# Fitting an antibody to a DUF4314 protein

How do you grip a surface where oily side chains and exposed strand backbone lie among charges of both signs? That was the problem posed by this site on a DUF4314 domain-containing protein from Bacillaceae.

Here is the target: MTLTEAEQPTSHTVVNKKIIENIQRLYKKGLQVELLNINDKSINIPVGTKAEVVGTDDQGRIFVKLPTNRIISLHFGQDQFKLGG

And here is the starting antibody Fv: VH: DVQLQESGPSLVKPSQTLSLTCSVTGDSITSGYLSWIRKFPGNRLEYMGYVLNEEIIFYNPSLKSRISITRDTSKNQYYLDLNSVTTEDTATYYCANNFGAYWGQGTLVTVSA VL: DIVLTQSPATLSVTPGNSVSLSCRASQSVGNFLHWYQQKSHESPRLLIKFNEILSSGIPSRFSGSGSGTDFTLSINSVETEDFGMYFCQQSKSRPYTFGGGTKLEIK

Backbone model:
């Protein structure tokens, strides 16, 4: 979790350890997702972009690989995406 | 072609603030994580912190609030400020983006009286 | 902090032979283990991300394997341009940490 005042969780991703463990269990490497709405507007990803889960970190971020081979992070509960491709 | 370039002083006196600029060309600094990493004499690398945007910033606890990483999207630059430096802060400082996909050439900063 | 221990510290090899470089983590980092090469007077270059994904432009003679706490960078048929320092780095848990490096040098 965040340990400094300069870092803040989003209002939808203040997650506890149990939720992080569930995200890590559910979002396994190789899972296909379709990106719908990425909350960080500085990341300009077209709606409907298909991505493959690379893994999850200890903060509950879900890392996905785009068709361009670029890797971005998703915040469960903040970003919108769905299973399948 | 994405290029990162560090700039700033090469010599800083103890107790002063070290301020560095990373200038980015070929991509927007809003496209991903922006990091500072330093390499001490003896080849030890330290991850100092990152900024994604003004709401998502991480600083290595080893730097104890001495560190600030900020960005200016209009200039496509991001910055390192490290307060109250000592000779232990002598290192080559690198900016890097997108999980280390691109690195600047590095700038040696010596902290000496 | 997660400590990454790289071994050996120095590895001497004749070009054309294959080598393996080890990185061991003090606790599991899953697949959040990355490999960098740094040649003299150059900045680090990302070779492999997430243990096994080859970075753009990196020759296929480089590969990563392992998981959790034990990771290996393999270089098949070492070429003269491969000599330099190799670092592993984990991004599973903050603060992110680097290993101490392995120097690959000509025998």
């Amino acid at each position: 979790m965040t340990l400094t005042e300069a870092e803040q969780p989003t209002s939808h991703t203040v997650v506890n350890k149990k939720i992080i463990e569930n995200i890590q269990r559910l979002y396994k490497k190789g899972l296909q997702v379709e990106l719908l709405n990425i909350n960080d507007k500085s990341i300009n990803i077209p709606v409907g972009t298909k991505a493959e889960v690379v893994g999850t970190d200890d903060q509950g971020r879900i890392f996905v690989k785009l068709p361009t081979n670029r890797i971005i992070s998703l915040h469960f509960g903040q970003d919108q995406f769905k299973l399948g491709g | 072609d994405v290029q990162l370039q560090e700039s700033g002083p090469s010599l800083v006196k103890p107790s002063q603030t070290l301020s560095l600029t990373c200038s980015v060309t070929g991509d927007s600094i809003t496209s991903g994580y922006l990091s500072w990493i330093r390499k001490f004499p003896g080849n030890r690398l330290e991850y100092m912190g990152y900024v994604l945007n003004e709401e998502i910033i991480f600083y290595n606890p080893s730097l104890k609030s001495r560190i600030s990483i900020t960005r200016d999207t209009s200039k496509n630059q991001y910055y390192l400020d490290l307060n109250s430096v000592t000779t232990e802060d002598t290192a080559t400082y690198y900016c890097a983006n997108n999980f280390g996909a691109y690195w600047g050439q590095g700038t040696l900063v010596t902290v000496s009286a | 902090d997660i400590v990454l221990t790289q071994s050996p510290a120095t590895l001497s090899v004749t070009p054309g032979n294959s080598v393996s470089l080890s990185c061991r983590a003090s606790q599991s980092v899953g697949n959040f283990l990355h490999w960098y090469q740094q040649k003299s007077h150059e900045s680090p270059r990302l070779l492999i991300k997430f243990n096994e994904i080859l970075s753009s432009g990196i020759p296929s003679r480089f590969s990563g394997s392992g998981s959790g706490t034990d990771f290996t960078l393999s270089i098949n048929s070492v070429e003269t341009e491969d000599f330099g320092m190799y670092f592993c780095q984990q991004s599973k848990s903050r603060p992110y940490t680097f290993g101490g490096g392995t120097k690959l040098e000509i025998k």

Numbering runs sequentially along each chain. Nothing here was measured; every structure and outcome was predicted.

## Round 1: heavy-chain S31→N, light-chain N51→V and E52→D

Given these replacements, the variant was expected to bind far more weakly than the starting design. Heavy-chain S31 had made a backbone hydrogen bond to target R70, light-chain E52 had paired with target K29, and light-chain N51 had no regular partner. The variant could not be placed reliably, leaving the cause open.

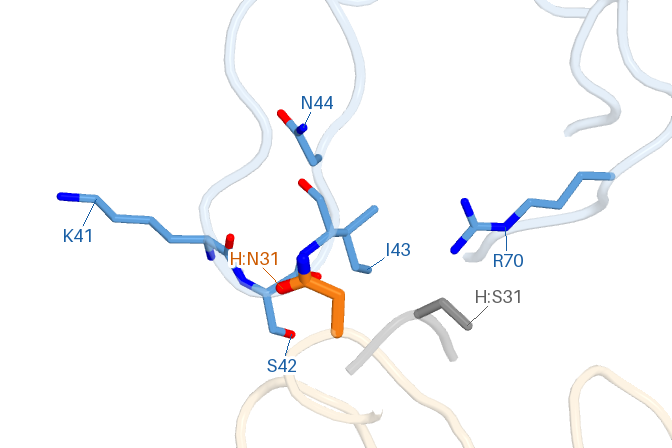
Heavy-chain S31→N overlaid on the earlier pose near target S42 and R70, with the old side chain gray, the new orange and target residues blue. Throughout, dashed lines are the polar contacts of just the one model drawn; the discussion ignores those that don't recur across predictions.

## Round 2: heavy-chain Y33→D

Adding this replacement was predicted to tighten binding, and it was kept. The tyrosine, in CDR-H1, had hydrogen-bonded to target R61 and S73; aspartate found no lasting partner. The antibody shifted, bringing heavy-chain L52 against target H75. Negative charge near the arginine may have helped, but the contacts did not establish that.

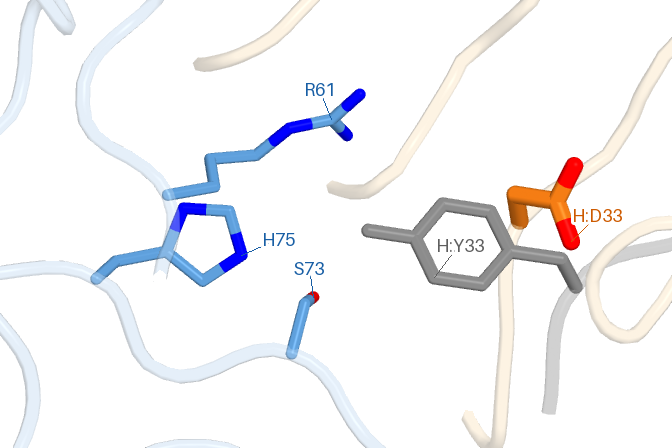
Heavy-chain Y33→D beside target R61, S73 and H75.

## Round 3: heavy-chain S31→N and L52→S, light-chain N31→S

When these replacements were modeled, the complex was greatly stabilized, making this the best design so far. Heavy-chain position 31 traded its bond to target R70 for packing against I43, while heavy-chain position 52 released target H75. Light-chain S31 preserved the hydrogen bond to target V54's backbone.

Elsewhere, heavy-chain F99 met target I71, and light-chain K49 and I53 reached target N69 and K65. The antibody may have seated better overall, though no single replacement could take the credit.

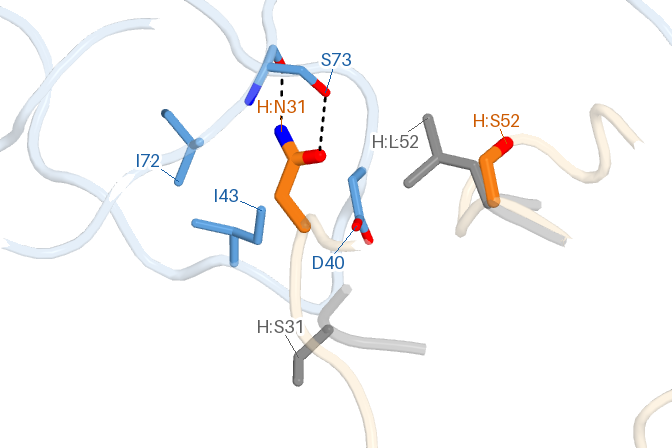
Heavy-chain S31→N and L52→S near target D40, I43, I72 and S73, with the old binder overlaid on the new pose.

## Round 4: heavy-chain I29→Q

Given this replacement, the variant was expected to bind about as well as the round 3 design, which stayed. Either side chain only grazed target S42, and glutamine also brushed R70, suggesting a peripheral position.

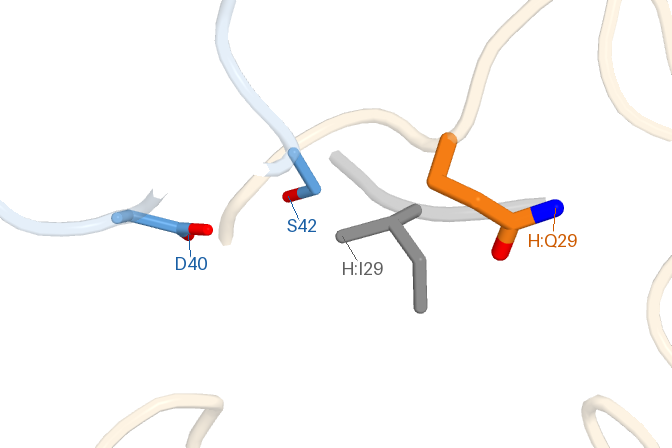
Heavy-chain I29→Q near target D40 and S42.

## Round 5: light-chain I53→E

Putting glutamate here in CDR-L2 was predicted to weaken binding sharply. Isoleucine had rested against target K65; glutamate formed a salt bridge with it and touched I71. But heavy-chain F99 lost target I71 and I72, and light-chain K49 lost target N69. The new charge pair apparently could not repay those losses.

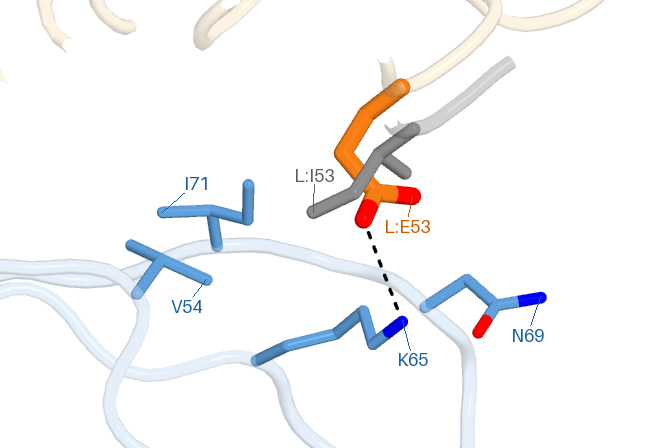
Light-chain I53→E among target V54, K65, N69 and I71.

## Round 6: heavy-chain Y59→I, light-chain S31→Y and F32→Y

When these replacements were modeled, the complex was severely destabilized. Heavy-chain Y59 had lacked a stable contact, but light-chain S31 had bonded to target V54, and light-chain F32 had covered target G55, T56, D57 and F63. Crowding in CDR-L1 was plausible, though no dependable structure emerged to show it.

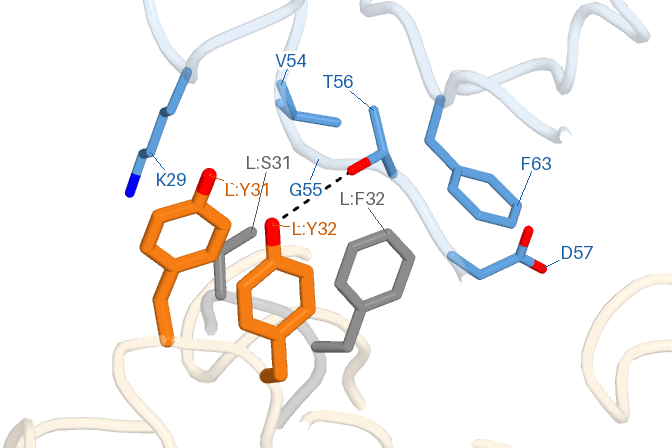
Light-chain S31→Y and F32→Y near target V54 through D57 and F63.

## Round 7: heavy-chain N31→Q

Given glutamine here, the variant was expected to roughly equal the best design so far in binding, and it was not kept. The longer amide retained target I43, reached I72 and hydrogen-bonded to S73. However, the antibody moved, and contacts lost by heavy-chain F99 and light-chain K49 perhaps canceled the gain.

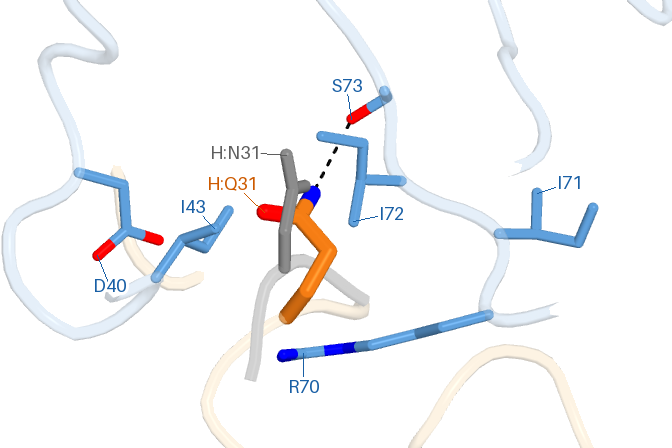
Heavy-chain N31→Q beside target I43, I72 and S73.

## Round 8: light-chain S93→D

Adding this acid to CDR-L3 was predicted to weaken binding. Serine had hydrogen-bonded to target D58, whereas aspartate set one negative charge beside another. The pose changed, and although light-chain R94 gained a salt bridge to target D58, repulsion and lost packing probably outweighed it.

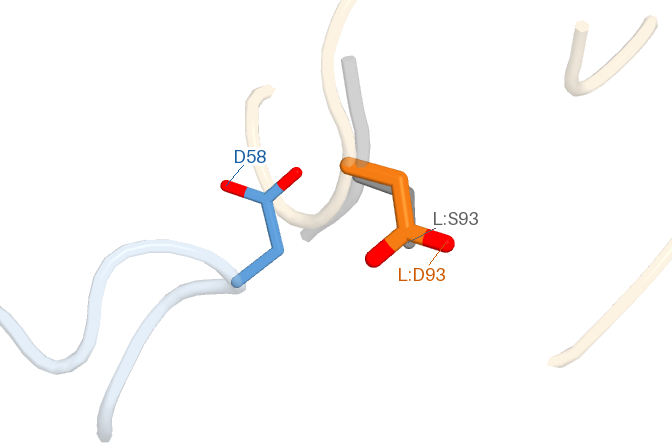
Light-chain S93→D beside target D58.

## Round 9: light-chain F32→Y

When this replacement was modeled alone, the complex was strongly destabilized. Phenylalanine had lain across target G55 through D57 and F63; with tyrosine, no trustworthy placement appeared. That patch may have offered the hydroxyl neither room nor a partner, which could also account for round 6.

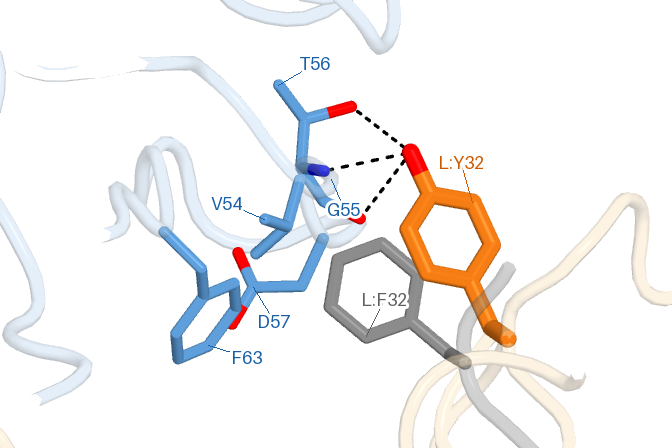
Light-chain F32→Y near target G55, T56, D57 and F63.

## Round 10: heavy-chain E54→R

Given this charge reversal in CDR-H2, the variant was expected to bind much like the round 3 design, which remained. Glutamate had touched target H75, uncomfortably near D79. Arginine kept that touch, formed salt bridges with target D40 and D79, and hydrogen-bonded to Q78. Yet heavy-chain F99 left target I71 and I72, possibly offsetting the better charge match.

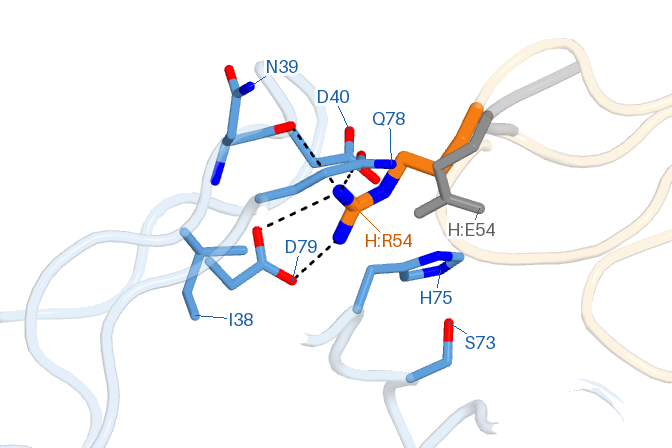
Heavy-chain E54→R among target D40, H75, Q78 and D79.

## Round 11: heavy-chain E54→F and I56→K, light-chain K92→S

Adding these replacements was predicted to make binding much weaker. Heavy-chain F54 lay against target H75 and Q78, while heavy-chain position 56 lost only a glancing contact. Light-chain K92 had held the backbone of target T56 and D58 and paired with D58's charge; serine scarcely reached that aspartate, and light-chain S93 lost its bond there too. That made CDR-L3 the likeliest suspect, without proof.

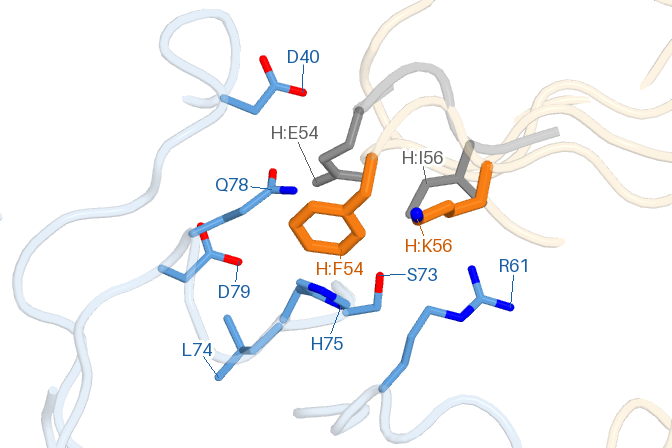
Heavy-chain E54→F and I56→K near target H75, Q78 and D79.

## Round 12: heavy-chain N31→D, light-chain F32→M and S93→L

When these replacements were modeled, the complex was destabilized. Heavy-chain D31 exchanged packing on target I43 for a salt bridge with R70. Light-chain M32 missed target D57, and light-chain L93 touched target D58 but could not offer serine's hydrogen bond. With the pose also moving, the effects could not be separated.

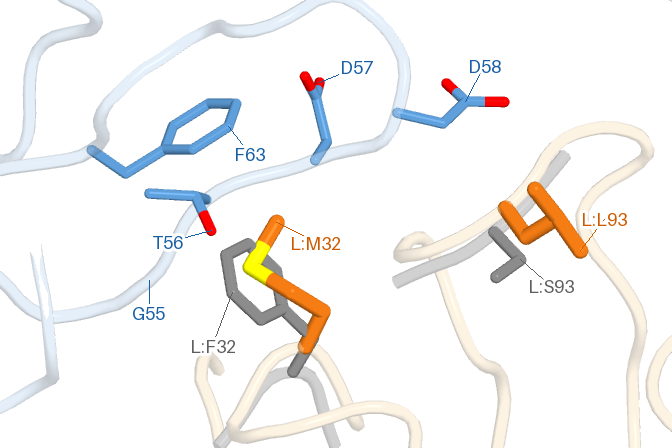
Light-chain F32→M and S93→L beside target G55 through D58 and F63.

## Round 13: heavy-chain F99→L

Given leucine here in CDR-H3, the variant was expected to fall short of the best design so far in binding. Phenylalanine had nestled against target F63, I71 and I72. Leucine held none of them, presumably lacking the ring's reach, and the antibody shifted, losing light-chain contacts with target K65 and N69.

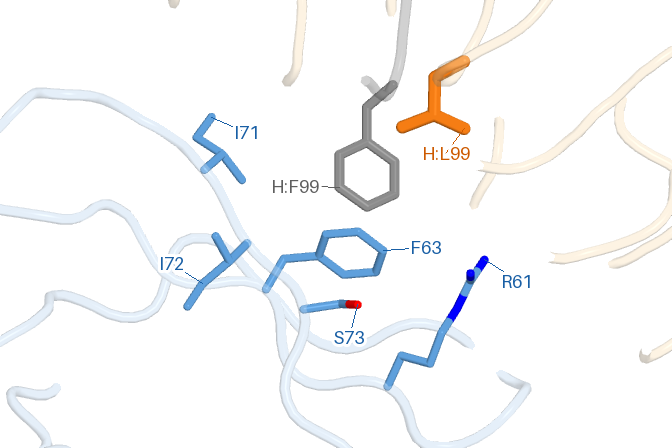
Heavy-chain F99→L near target F63, I71 and I72.

## Round 14: light-chain F32→L

Adding leucine here was predicted to leave binding about the same, so the round 3 design stayed. Leucine covered target G55, T56, D57 and F63 as phenylalanine had. Considered alongside tyrosine, this suggested that nonpolar fit mattered more than an aromatic ring.

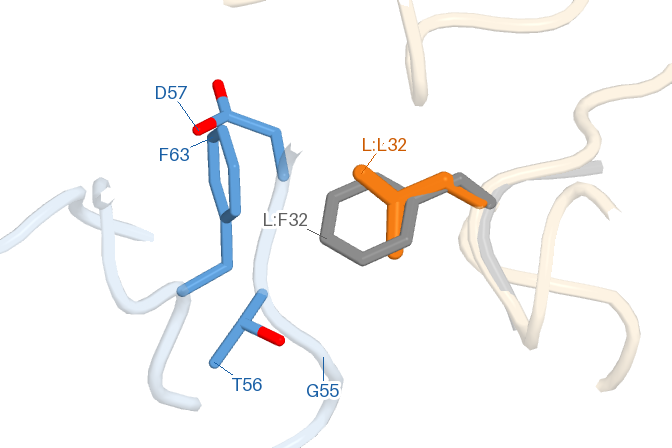
Light-chain F32→L beside target G55, T56, D57 and F63.

## Round 15: heavy-chain N31→E and I57→Y, light-chain F50→Y

When these replacements were modeled, the complex lost stability. Heavy-chain E31 left target I43 to pair with R70, heavy-chain position 57 remained unengaged, and light-chain Y50 retained the packing on target V54, F63 and I71. The cost may have come from a shift that broke contacts at heavy-chain F99 and light-chain K49.

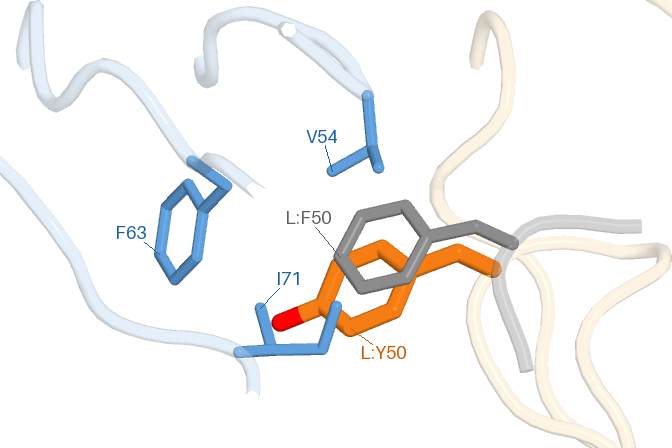
Light-chain F50→Y beside target V54, F63 and I71.

## Round 16: heavy-chain N31→M, light-chain K49→M and E52→R

Given these replacements, the variant was expected to bind far more weakly than the best design so far. Heavy-chain N31 had touched target I43, light-chain framework residue K49 had held target N69 and I71, and light-chain E52 had paired with target K29. Arginine might have repelled that lysine, but there was no reliable pose to judge from.

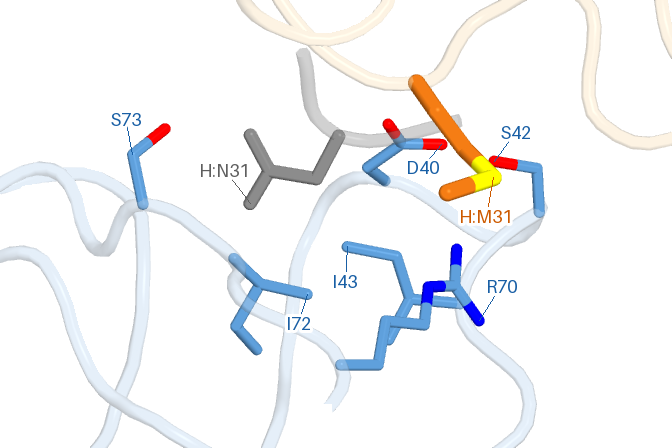
Heavy-chain N31→M near target I43, R70 and I72.

## Round 17: heavy-chain N53→P, light-chain F32→L and K92→T

Adding these replacements was predicted to loosen binding. Proline gave up asparagine's hydrogen bond to target D40. Threonine kept the backbone bond with target D58 but lost the salt bridge and the bond to T56, and the pose shifted. Leucine retained its packing and had been tolerated alone, so suspicion fell on the other two.

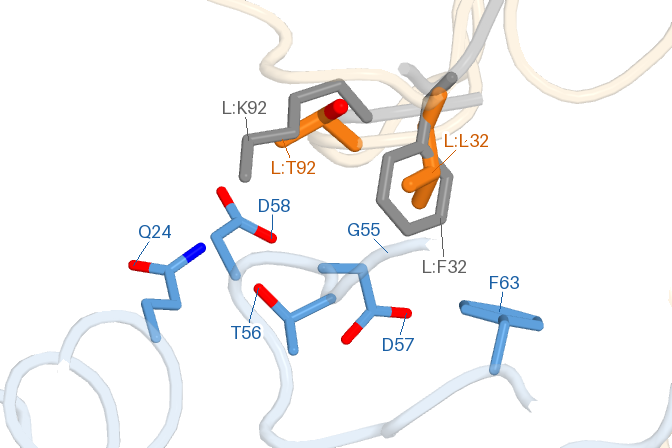
Light-chain F32→L and K92→T near target G55 through D58 and F63.

## Together: heavy-chain S31→N, Y33→D and L52→S, light-chain N31→S

The round 3 design was the overall best, predicted to bind far better than the start. In its confidently modeled interface, heavy-chain D33 did form a salt bridge with target R61.

Here is its sequence: VH: DVQLQESGPSLVKPSQTLSLTCSVTGDSITNGDLSWIRKFPGNRLEYMGYVSNEEIIFYNPSLKSRISITRDTSKNQYYLDLNSVTTEDTATYYCANNFGAYWGQGTLVTVSA VL: DIVLTQSPATLSVTPGNSVSLSCRASQSVGSFLHWYQQKSHESPRLLIKFNEILSSGIPSRFSGSGSGTDFTLSINSVETEDFGMYFCQQSKSRPYTFGGGTKLEIK

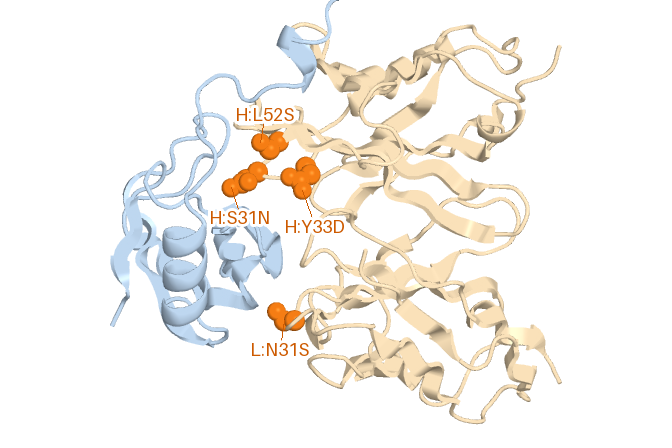
The whole final complex, with the target pale blue, the binder pale orange and the replaced side chains as orange spheres.

So what did this target want? The predictions favored nonpolar cover over its strands, around V54, F63, I71 and I72: phenylalanine at heavy-chain 99 and light-chain 50, and phenylalanine or leucine at light-chain 32, with light-chain I53 alongside.

Around that center, they favored keeping matched polar partners: heavy-chain D33 for target R61, heavy-chain N53 for target D40, light-chain E52 for target K29, and light-chain K92 and S93 for target D58. Light-chain S31 and K49 held the target's backbone, and a neutral amide suited heavy-chain 31.

They argued against tyrosine at light-chain 32, leucine at heavy-chain 99, and acids at light-chain 53 or 93. Above all, they favored protecting the central packing, since new salt bridges brought no predicted gain when that packing slipped.